# Reading a minibinder's interface with a mouse ANP32 family protein

The starting design is an 85-residue minibinder that lays its N-terminal segment along a strand of the target and sets two helices against a neighbouring target helix. The target is mouse putative acidic leucine-rich nuclear phosphoprotein 32 family member C, possibly just one domain of it.

Starting design: SPKMYIRRVDLDESADELESIISKLPKKSSLAARYKIVLLLVYRAQGRLKDREKILEELIEIIKNGPYPALVRAFREKLEEVKSQ

Target: MEMDKQIYLELWNRTPSDVKELVLDSCKSIEGKIEGLTDEFEELEFLSTINVGLTFISNLPKLNKLKKLELSENRISGDLEVLAEKCPNLKHLNLSGNKIKDLSTIELLKKLENLKSLDLFNC

The two are predicted to dock like this:
Amino acid sequence: MEMDKQIYLELWNRTPSDVKELVLDSCKSIEGKIEGLTDEFEELEFLSTINVGLTFISNLPKLNKLKKLELSENRISGDLEVLAEKCPNLKHLNLSGNKIKDLSTIELLKKLENLKSLDLFNC
Amino acid sequence: SPKMYIRRVDLDESADELESIISKLPKKSSLAARYKIVLLLVYRAQGRLKDREKILEELIEIIKNGPYPALVRAFREKLEEVKSQ
Repeated sequence: MEMDKQIYLELWNRTPSDVKELVLDSCKSIEGKIEGLTDEFEELEFLSTINVGLTFISNLPKLNKLKKLELSENRISGDLEVLAEKCPNLKHLNLSGNKIKDLSTIELLKKLENLKSLDLFNC
Repeated sequence: SPKMYIRRVDLDESADELESIISKLPKKSSLAARYKIVLLLVYRAQGRLKDREKILEELIEIIKNGPYPALVRAFREKLEEVKSQ
């Protein structure tokens, strides 16, 4: 299922501000980016987009309460500095199974000053 | 192509697994450099200044002749900052 349509289904009887956890694993991204997610998800604490075909995440909305982000098994290779801007309170980041090899890209993760755990397995 | 093989790194805990993996890699390999950058994050979270100093020196030696001149400058600046503490 397309990820924006899955988000629409997750909102059946709910509003975006009621959603604290959103699991979109194995959904399909059409353009290789996060699709259907807006800054209206102001209470979101957990986002999972495992194996959805992401190539970049620079279009992430501001998610001030996001604490855990699962991005494993995608095709992400760069532009990680957006996480410090858009997800300033992030504590747990899983980037396993992506294409992150560039030293400057990995070093930018230092900007996540609240980070407690990091997974770069199989990158 | 070589890939990082450790699972979740808890930045507030011991760096032993990272250090063990690095000890088995060629000292100037790009994979060793990737692990050392993660190890920098761990040492910073733990306040391990002497270990940060050593790993910064090692990273500079790995990358100084490669395609990362801005990163080399950033590491040299950080090294001087850490040494002054």

The binder's N-terminal segment makes backbone hydrogen bonds along target Lys116 to Asn122, while its helices 2 and 4 cover target Leu103, Ile106, Glu107 and Lys110. All structures and changes in binding here are computed, not measured.

Each design makes one substitution in the reference, meaning the best design so far. Substitutions always refer to the binder.

## 1. Position 9

What does p.Val9Ile, one carbon larger, do in the N-terminal segment?

Prediction: It is beneficial, and this design becomes the reference. Both residues make the same backbone hydrogen bond with target Leu118, and binder Arg8 loses its contact with target Ser117. The contacts do not explain the gain.

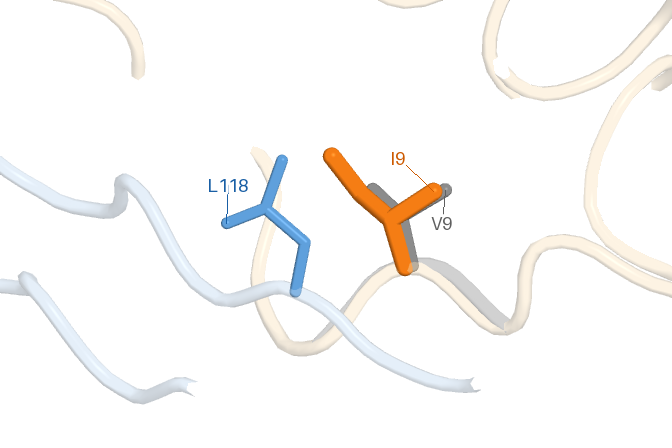
The p.Val9Ile site, with the old side chain gray, the new one orange and target Leu118 blue. Throughout, dashed lines are the polar contacts of just the one model drawn; the description keeps to bonds found in a majority of the models.

## 2. Position 11

How does an aromatic ring fare farther along, with p.Leu11Phe?

Prediction: The substitution is beneficial and is carried forward. Phe11 keeps leucine's contacts with target Leu115 and Lys116, including the backbone bond to Lys116, and also reaches Leu118. The broader side chain probably buries more nonpolar surface.

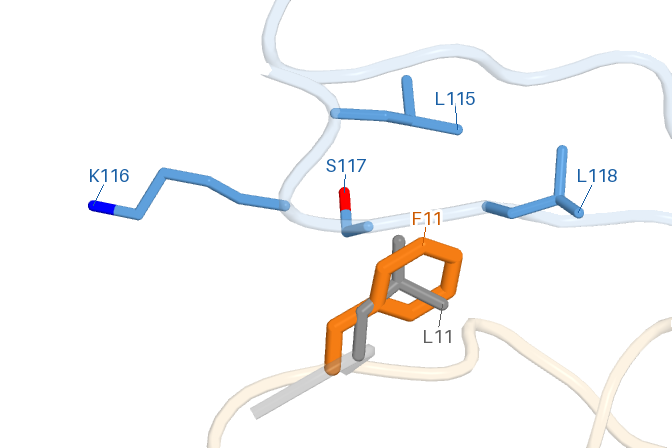
The p.Leu11Phe site with target Leu115, Lys116, Ser117 and Leu118.

## 3. Position 4

What about the same ring nearer the N-terminus, with p.Met4Phe?

Prediction: The effect is slightly deleterious, so Met4 stays. Phenylalanine retains the contact with target Leu120 and the backbone bonds to Asn122 and Cys123, and adds Ile106. However, binder Tyr5 leaves target Phe121, and binder Tyr68 loses its bond to the target Leu103 backbone. A rigid ring may fit less easily than flexible methionine.

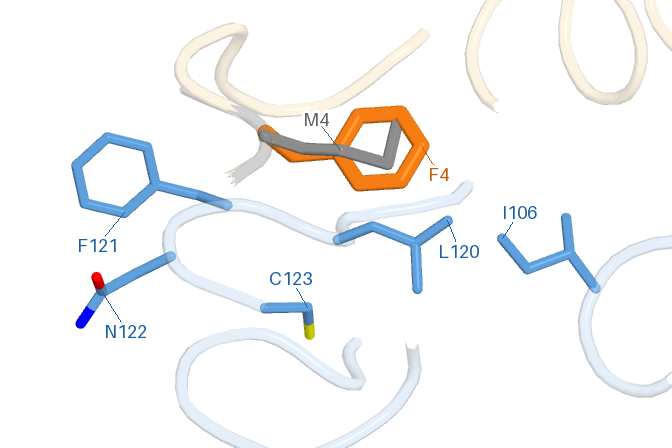
The p.Met4Phe site with target Ile106 and Leu120 to Cys123.

## 4. Position 34

What follows when p.Arg34Leu removes a charge from helix 2?

Prediction: This is deleterious, and Arg34 is retained. Leucine still meets target Leu103 and Ile106 but not Lys101. The N-terminal segment also rearranges: binder Ser1 and Lys3 lose contacts while Met4 and Ile6 gain some. Arginine's length may matter for spanning the target's helix and adjacent loop.

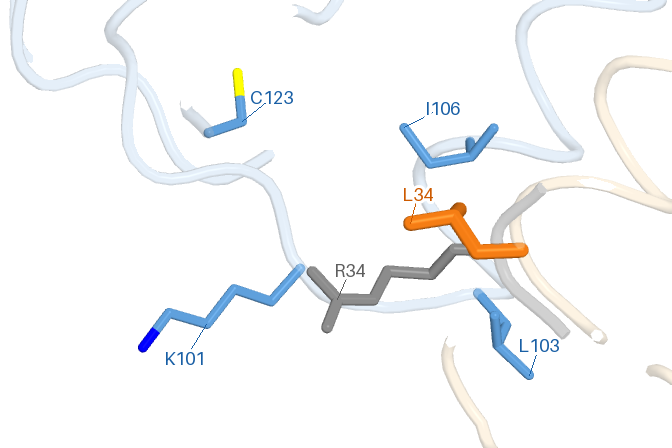
The p.Arg34Leu site with target Lys101, Leu103, Ile106 and Cys123.

## 5. Position 10

Does the bulk of p.Asp10Trp matter in the N-terminal segment?

Prediction: It is neutral, leaving the reference unchanged. Aspartate only grazes target Lys116 and Ser117, whereas tryptophan rests on Ser117. Binder Arg8 trades its bond to target Asp119 for one to Ser117 and a salt bridge with target Glu70. These gains and losses may cancel.

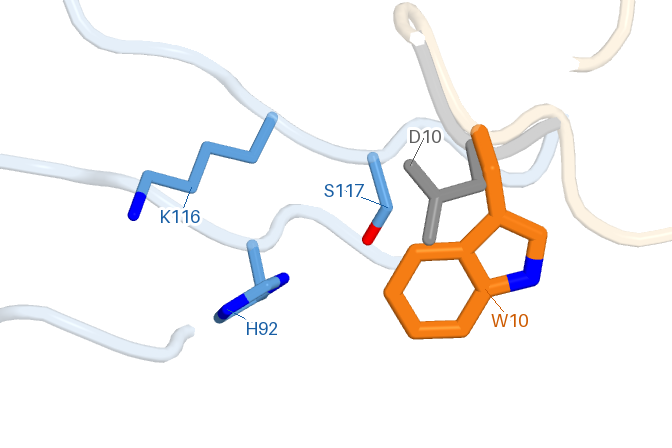
The p.Asp10Trp site with target His92, Lys116 and Ser117.

## 6. Position 8

How does a shorter, uncharged side chain do, with p.Arg8Asn?

Prediction: A slightly beneficial effect brings Asn8 into the reference. The hydrogen bond to target Asp119 involves the backbone and survives the swap. No new contact accounts for the small gain.

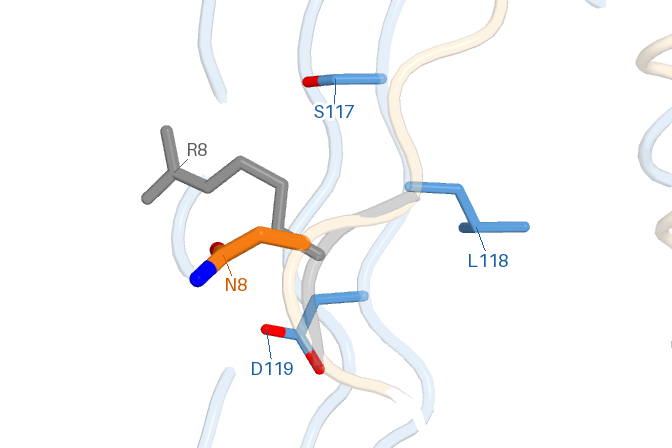
The p.Arg8Asn site with target Ser117, Leu118 and Asp119.

## 7. Position 30

What comes of making helix 2 more hydrophobic with p.Ser30Leu?

Prediction: The result is neutral, and Ser30 stays. Like serine, leucine merely brushes target Leu103, so it probably buries little. Binder Arg34 gains a bond to the target Lys101 backbone, while binder Tyr68 loses its bonds to target Asp102 and Leu103.

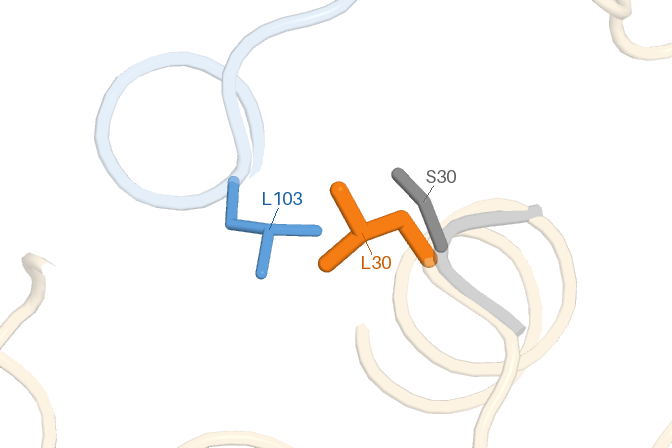
The p.Ser30Leu site with target Leu103.

## 8. Position 68

What does p.Tyr68Asp do in the loop before helix 4?

Prediction: It is slightly deleterious and is set aside. Tyrosine lies against target Asp102 and Leu103 and hydrogen-bonds to both, whereas aspartate hardly reaches Ser104. Lost coverage is a likely cause, and a negative charge near target Asp102 may add to it.

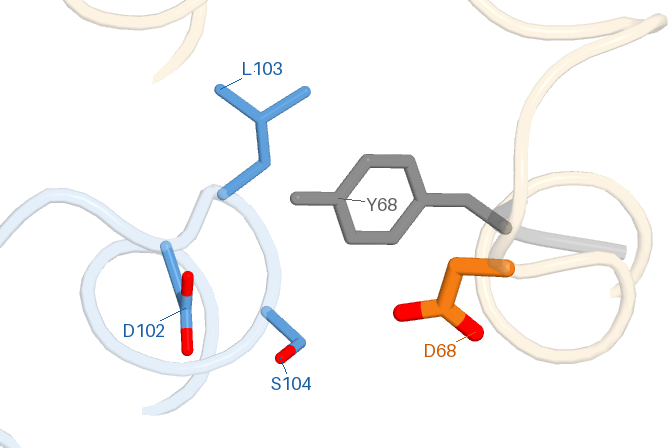
The p.Tyr68Asp site with target Asp102, Leu103 and Ser104.

## 9. Position 33

How does helix 2 respond to the larger, branched side chain of p.Ala33Ile?

Prediction: The change is deleterious, so alanine remains. Either residue touches target Leu103, but with isoleucine, binder Arg34 comes off that leucine. Binder Ser1 also loses its bond to target Lys101, and binder Tyr68 its packing against target Asp102. The extra bulk may crowd a close fit.

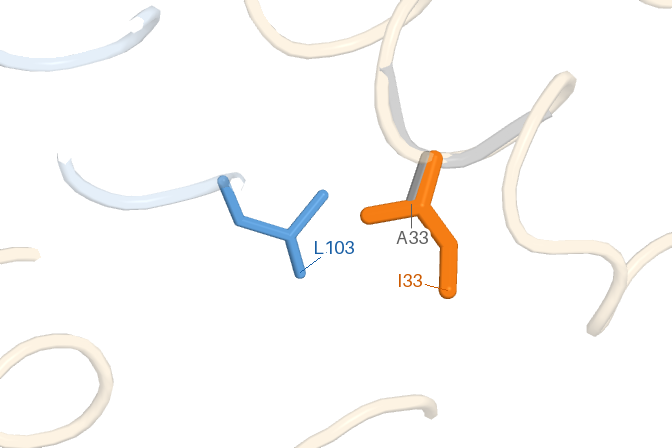
The p.Ala33Ile site with target Leu103.

## 10. Position 5

What happens when p.Tyr5Lys replaces a ring with a flexible, charged chain?

Prediction: This design is slightly beneficial and takes over as the reference. Lys5 rests on target Phe121, as tyrosine does, and adds a hydrogen bond to Asn122. Its hydrocarbon stem seems sufficient for the packing, and the new bond may supply the gain.

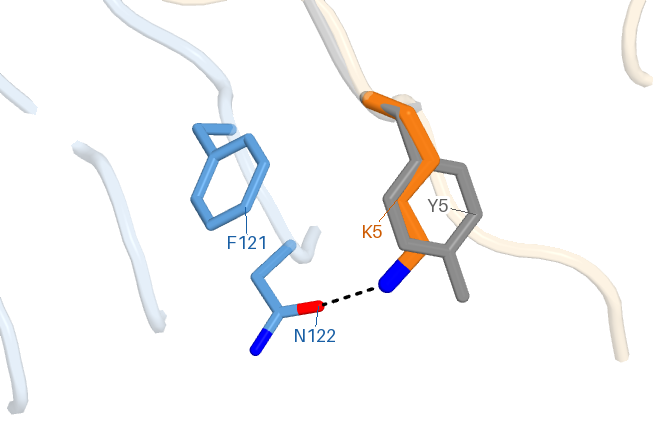
The p.Tyr5Lys site with target Phe121 and Asn122.

## 11. Position 71

How does lysine fare in helix 4, with p.Leu71Lys?

Prediction: Here it is deleterious, and Leu71 is kept. Leucine lies against target Leu103 and Glu107. Lysine forms a salt bridge with Glu107 and touches Ser104 but leaves Leu103, and binder Tyr68 loses its hydrogen bonds to the target. The charge pair apparently cannot replace the nonpolar fit.

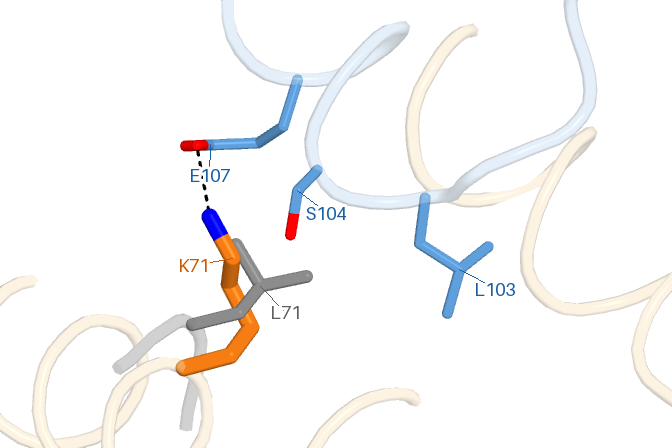
The p.Leu71Lys site with target Leu103, Ser104 and Glu107.

## 12. Position 30

What does p.Ser30Leu do now that the reference carries Lys5?

Prediction: It is again neutral and is not adopted. Both residues remain at the fringe of target Leu103. Binder Arg34 gains bonds to the target backbone at Ile100, Lys101 and Cys123, while binder Tyr68 loses its bond to Leu103. Additional hydrogen bonds need not improve predicted binding.

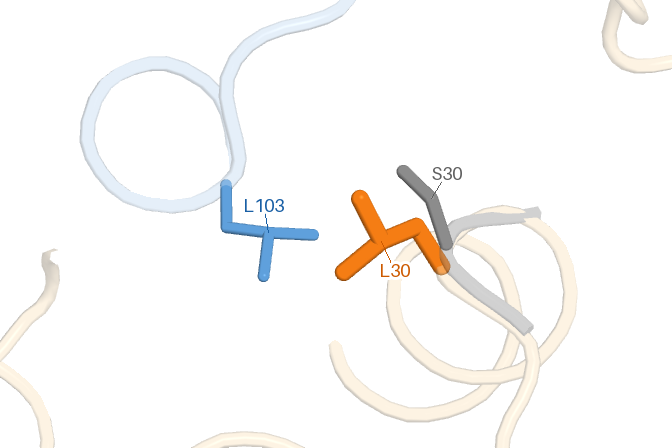
The p.Ser30Leu site beside target Leu103.

## 13. Position 11

What if p.Phe11Leu restores the starting residue?

Prediction: The reversal is slightly deleterious, so Phe11 stays. Leucine holds target Leu115 and Lys116 but gives up Leu118, and among other shifts, binder Lys5 comes off target Phe121. This agrees with design 2 in suggesting that the ring's reach is useful.

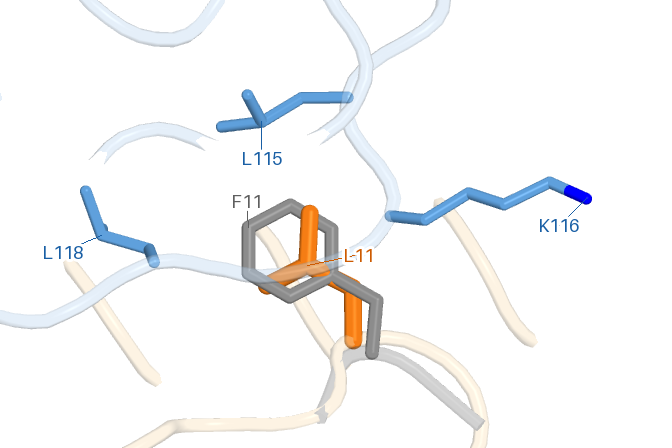
The p.Phe11Leu site with target Leu115, Lys116 and Leu118.

## 14. Position 4

What is the effect of removing a side chain altogether, with p.Met4Gly?

Prediction: It is strongly deleterious, and the reference stands. Glycine has no stable target contact, losing both Leu120 and the backbone bonds to Asn122 and Cys123. Binder Lys3 now pairs with target Asp25, and binder Ile6 meets target Asn94 and Ser96. Methionine probably anchors the segment, which shifts when flexible glycine replaces it.

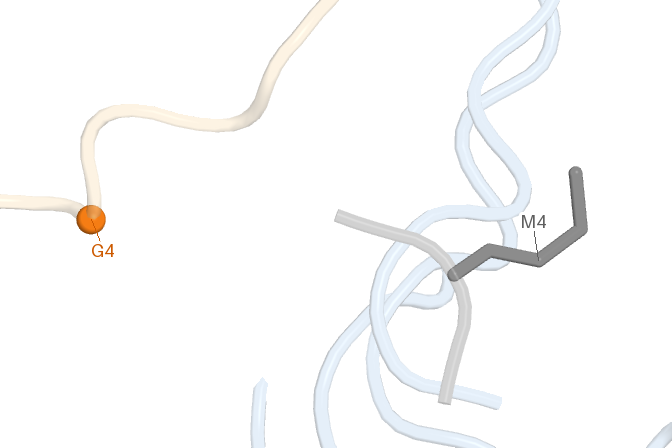
The p.Met4Gly site, with the old binder laid onto the new pose and no target residue near enough to draw.

## 15. Position 3

Does it matter if p.Lys3Gln removes the charge next door?

Prediction: The substitution is neutral, and Lys3 remains. Glutamine keeps lysine's contacts with target Asn122 and Cys123 and adds a bond to the Asn122 backbone. Binder Arg34 also sits close to the like charge of target Lys101, which might offset that bond.

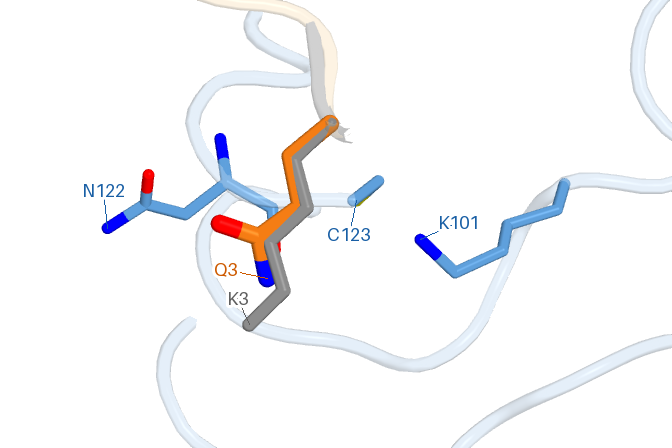
The p.Lys3Gln site with target Lys101, Asn122 and Cys123.

## 16. Position 8

What follows when p.Asn8Lys returns a positive charge to this position?

Prediction: With a neutral outcome, Asn8 stays. Lysine preserves the backbone hydrogen bond to target Asp119 and adds contact with Ser117. Arginine, asparagine and lysine all make that bond, which may be why they differ so little.

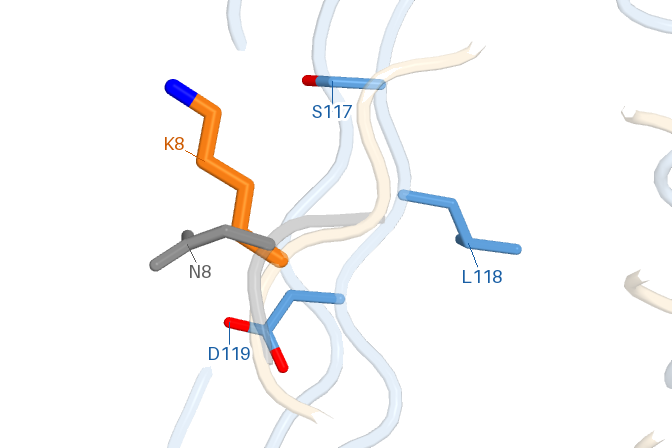
The p.Asn8Lys site with target Ser117, Leu118 and Asp119.

## 17. Position 71

How does a short polar residue do in helix 4, with p.Leu71Asn?

Prediction: The effect is strongly deleterious, and leucine is retained. Asparagine loses target Leu103 and Glu107 and only skims Ser104, while binder Tyr68 again loses its hydrogen bonds. Both replacements tried here abandon Leu103, but asparagine also lacks lysine's salt bridge, which may explain its larger cost.

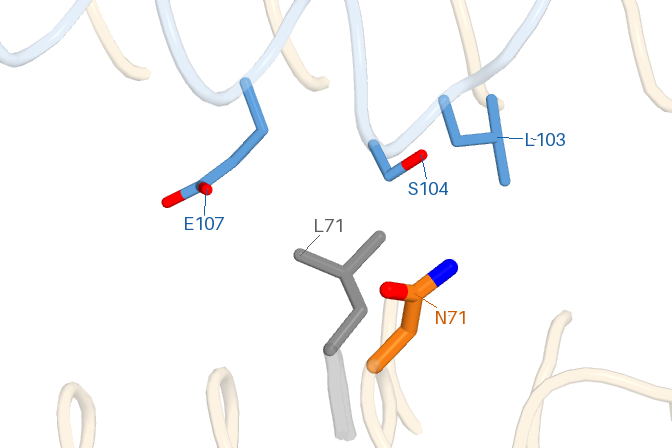
The p.Leu71Asn site with target Leu103, Ser104 and Glu107.

## 18. Position 3

What does a nonpolar chain do near the N-terminus, with p.Lys3Met?

Prediction: It is neutral and is not carried forward. Methionine lies against target Asn122 and Cys123, just as lysine and glutamine do. This contact appears indifferent to charge.

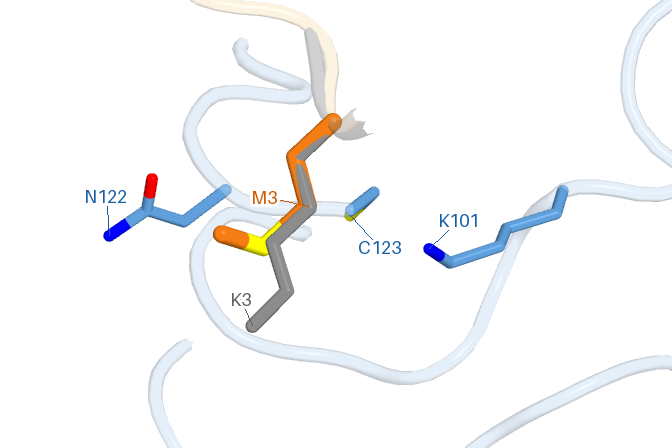
The p.Lys3Met site with target Lys101, Asn122 and Cys123.

## The resulting design and what the target wants

The best design overall is design 10, which carries p.Tyr5Lys, p.Arg8Asn, p.Val9Ile and p.Leu11Phe. Together these are predicted to be strongly beneficial relative to the start, and the interface is modelled with confidence.

Final design: SPKMKIRNIDFDESADELESIISKLPKKSSLAARYKIVLLLVYRAQGRLKDREKILEELIEIIKNGPYPALVRAFREKLEEVKSQ

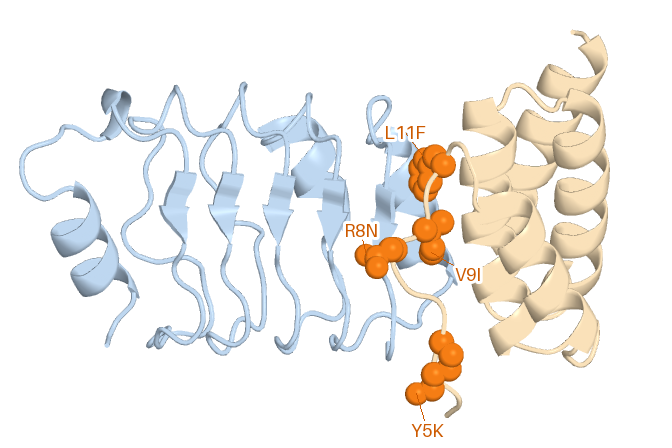
The whole final complex, with the target pale blue, the binder pale orange and side chains that differ from the start as orange spheres.

Along target Lys116 to Cys123, the predictions favor a backbone-paired binder segment with hydrophobic side chains at key points: methionine at 4 against target Leu120, isoleucine at 9, and phenylalanine at 11 reaching target Leu118. Lysine at binder position 5 and asparagine at 8 offer slight gains, although lysine does about as well at 8. Binder positions 3, 10 and 30 tolerate the substitutions tried without benefiting.

Around target Leu103, the predictions favor a close fit from the binder's small Ala33, long Arg34, aromatic Tyr68 and nonpolar Leu71. They argue most strongly against glycine at 4 and asparagine at 71, plainly against lysine at 71, isoleucine at 33 and leucine at 34, and mildly against phenylalanine at 4 and aspartate at 68.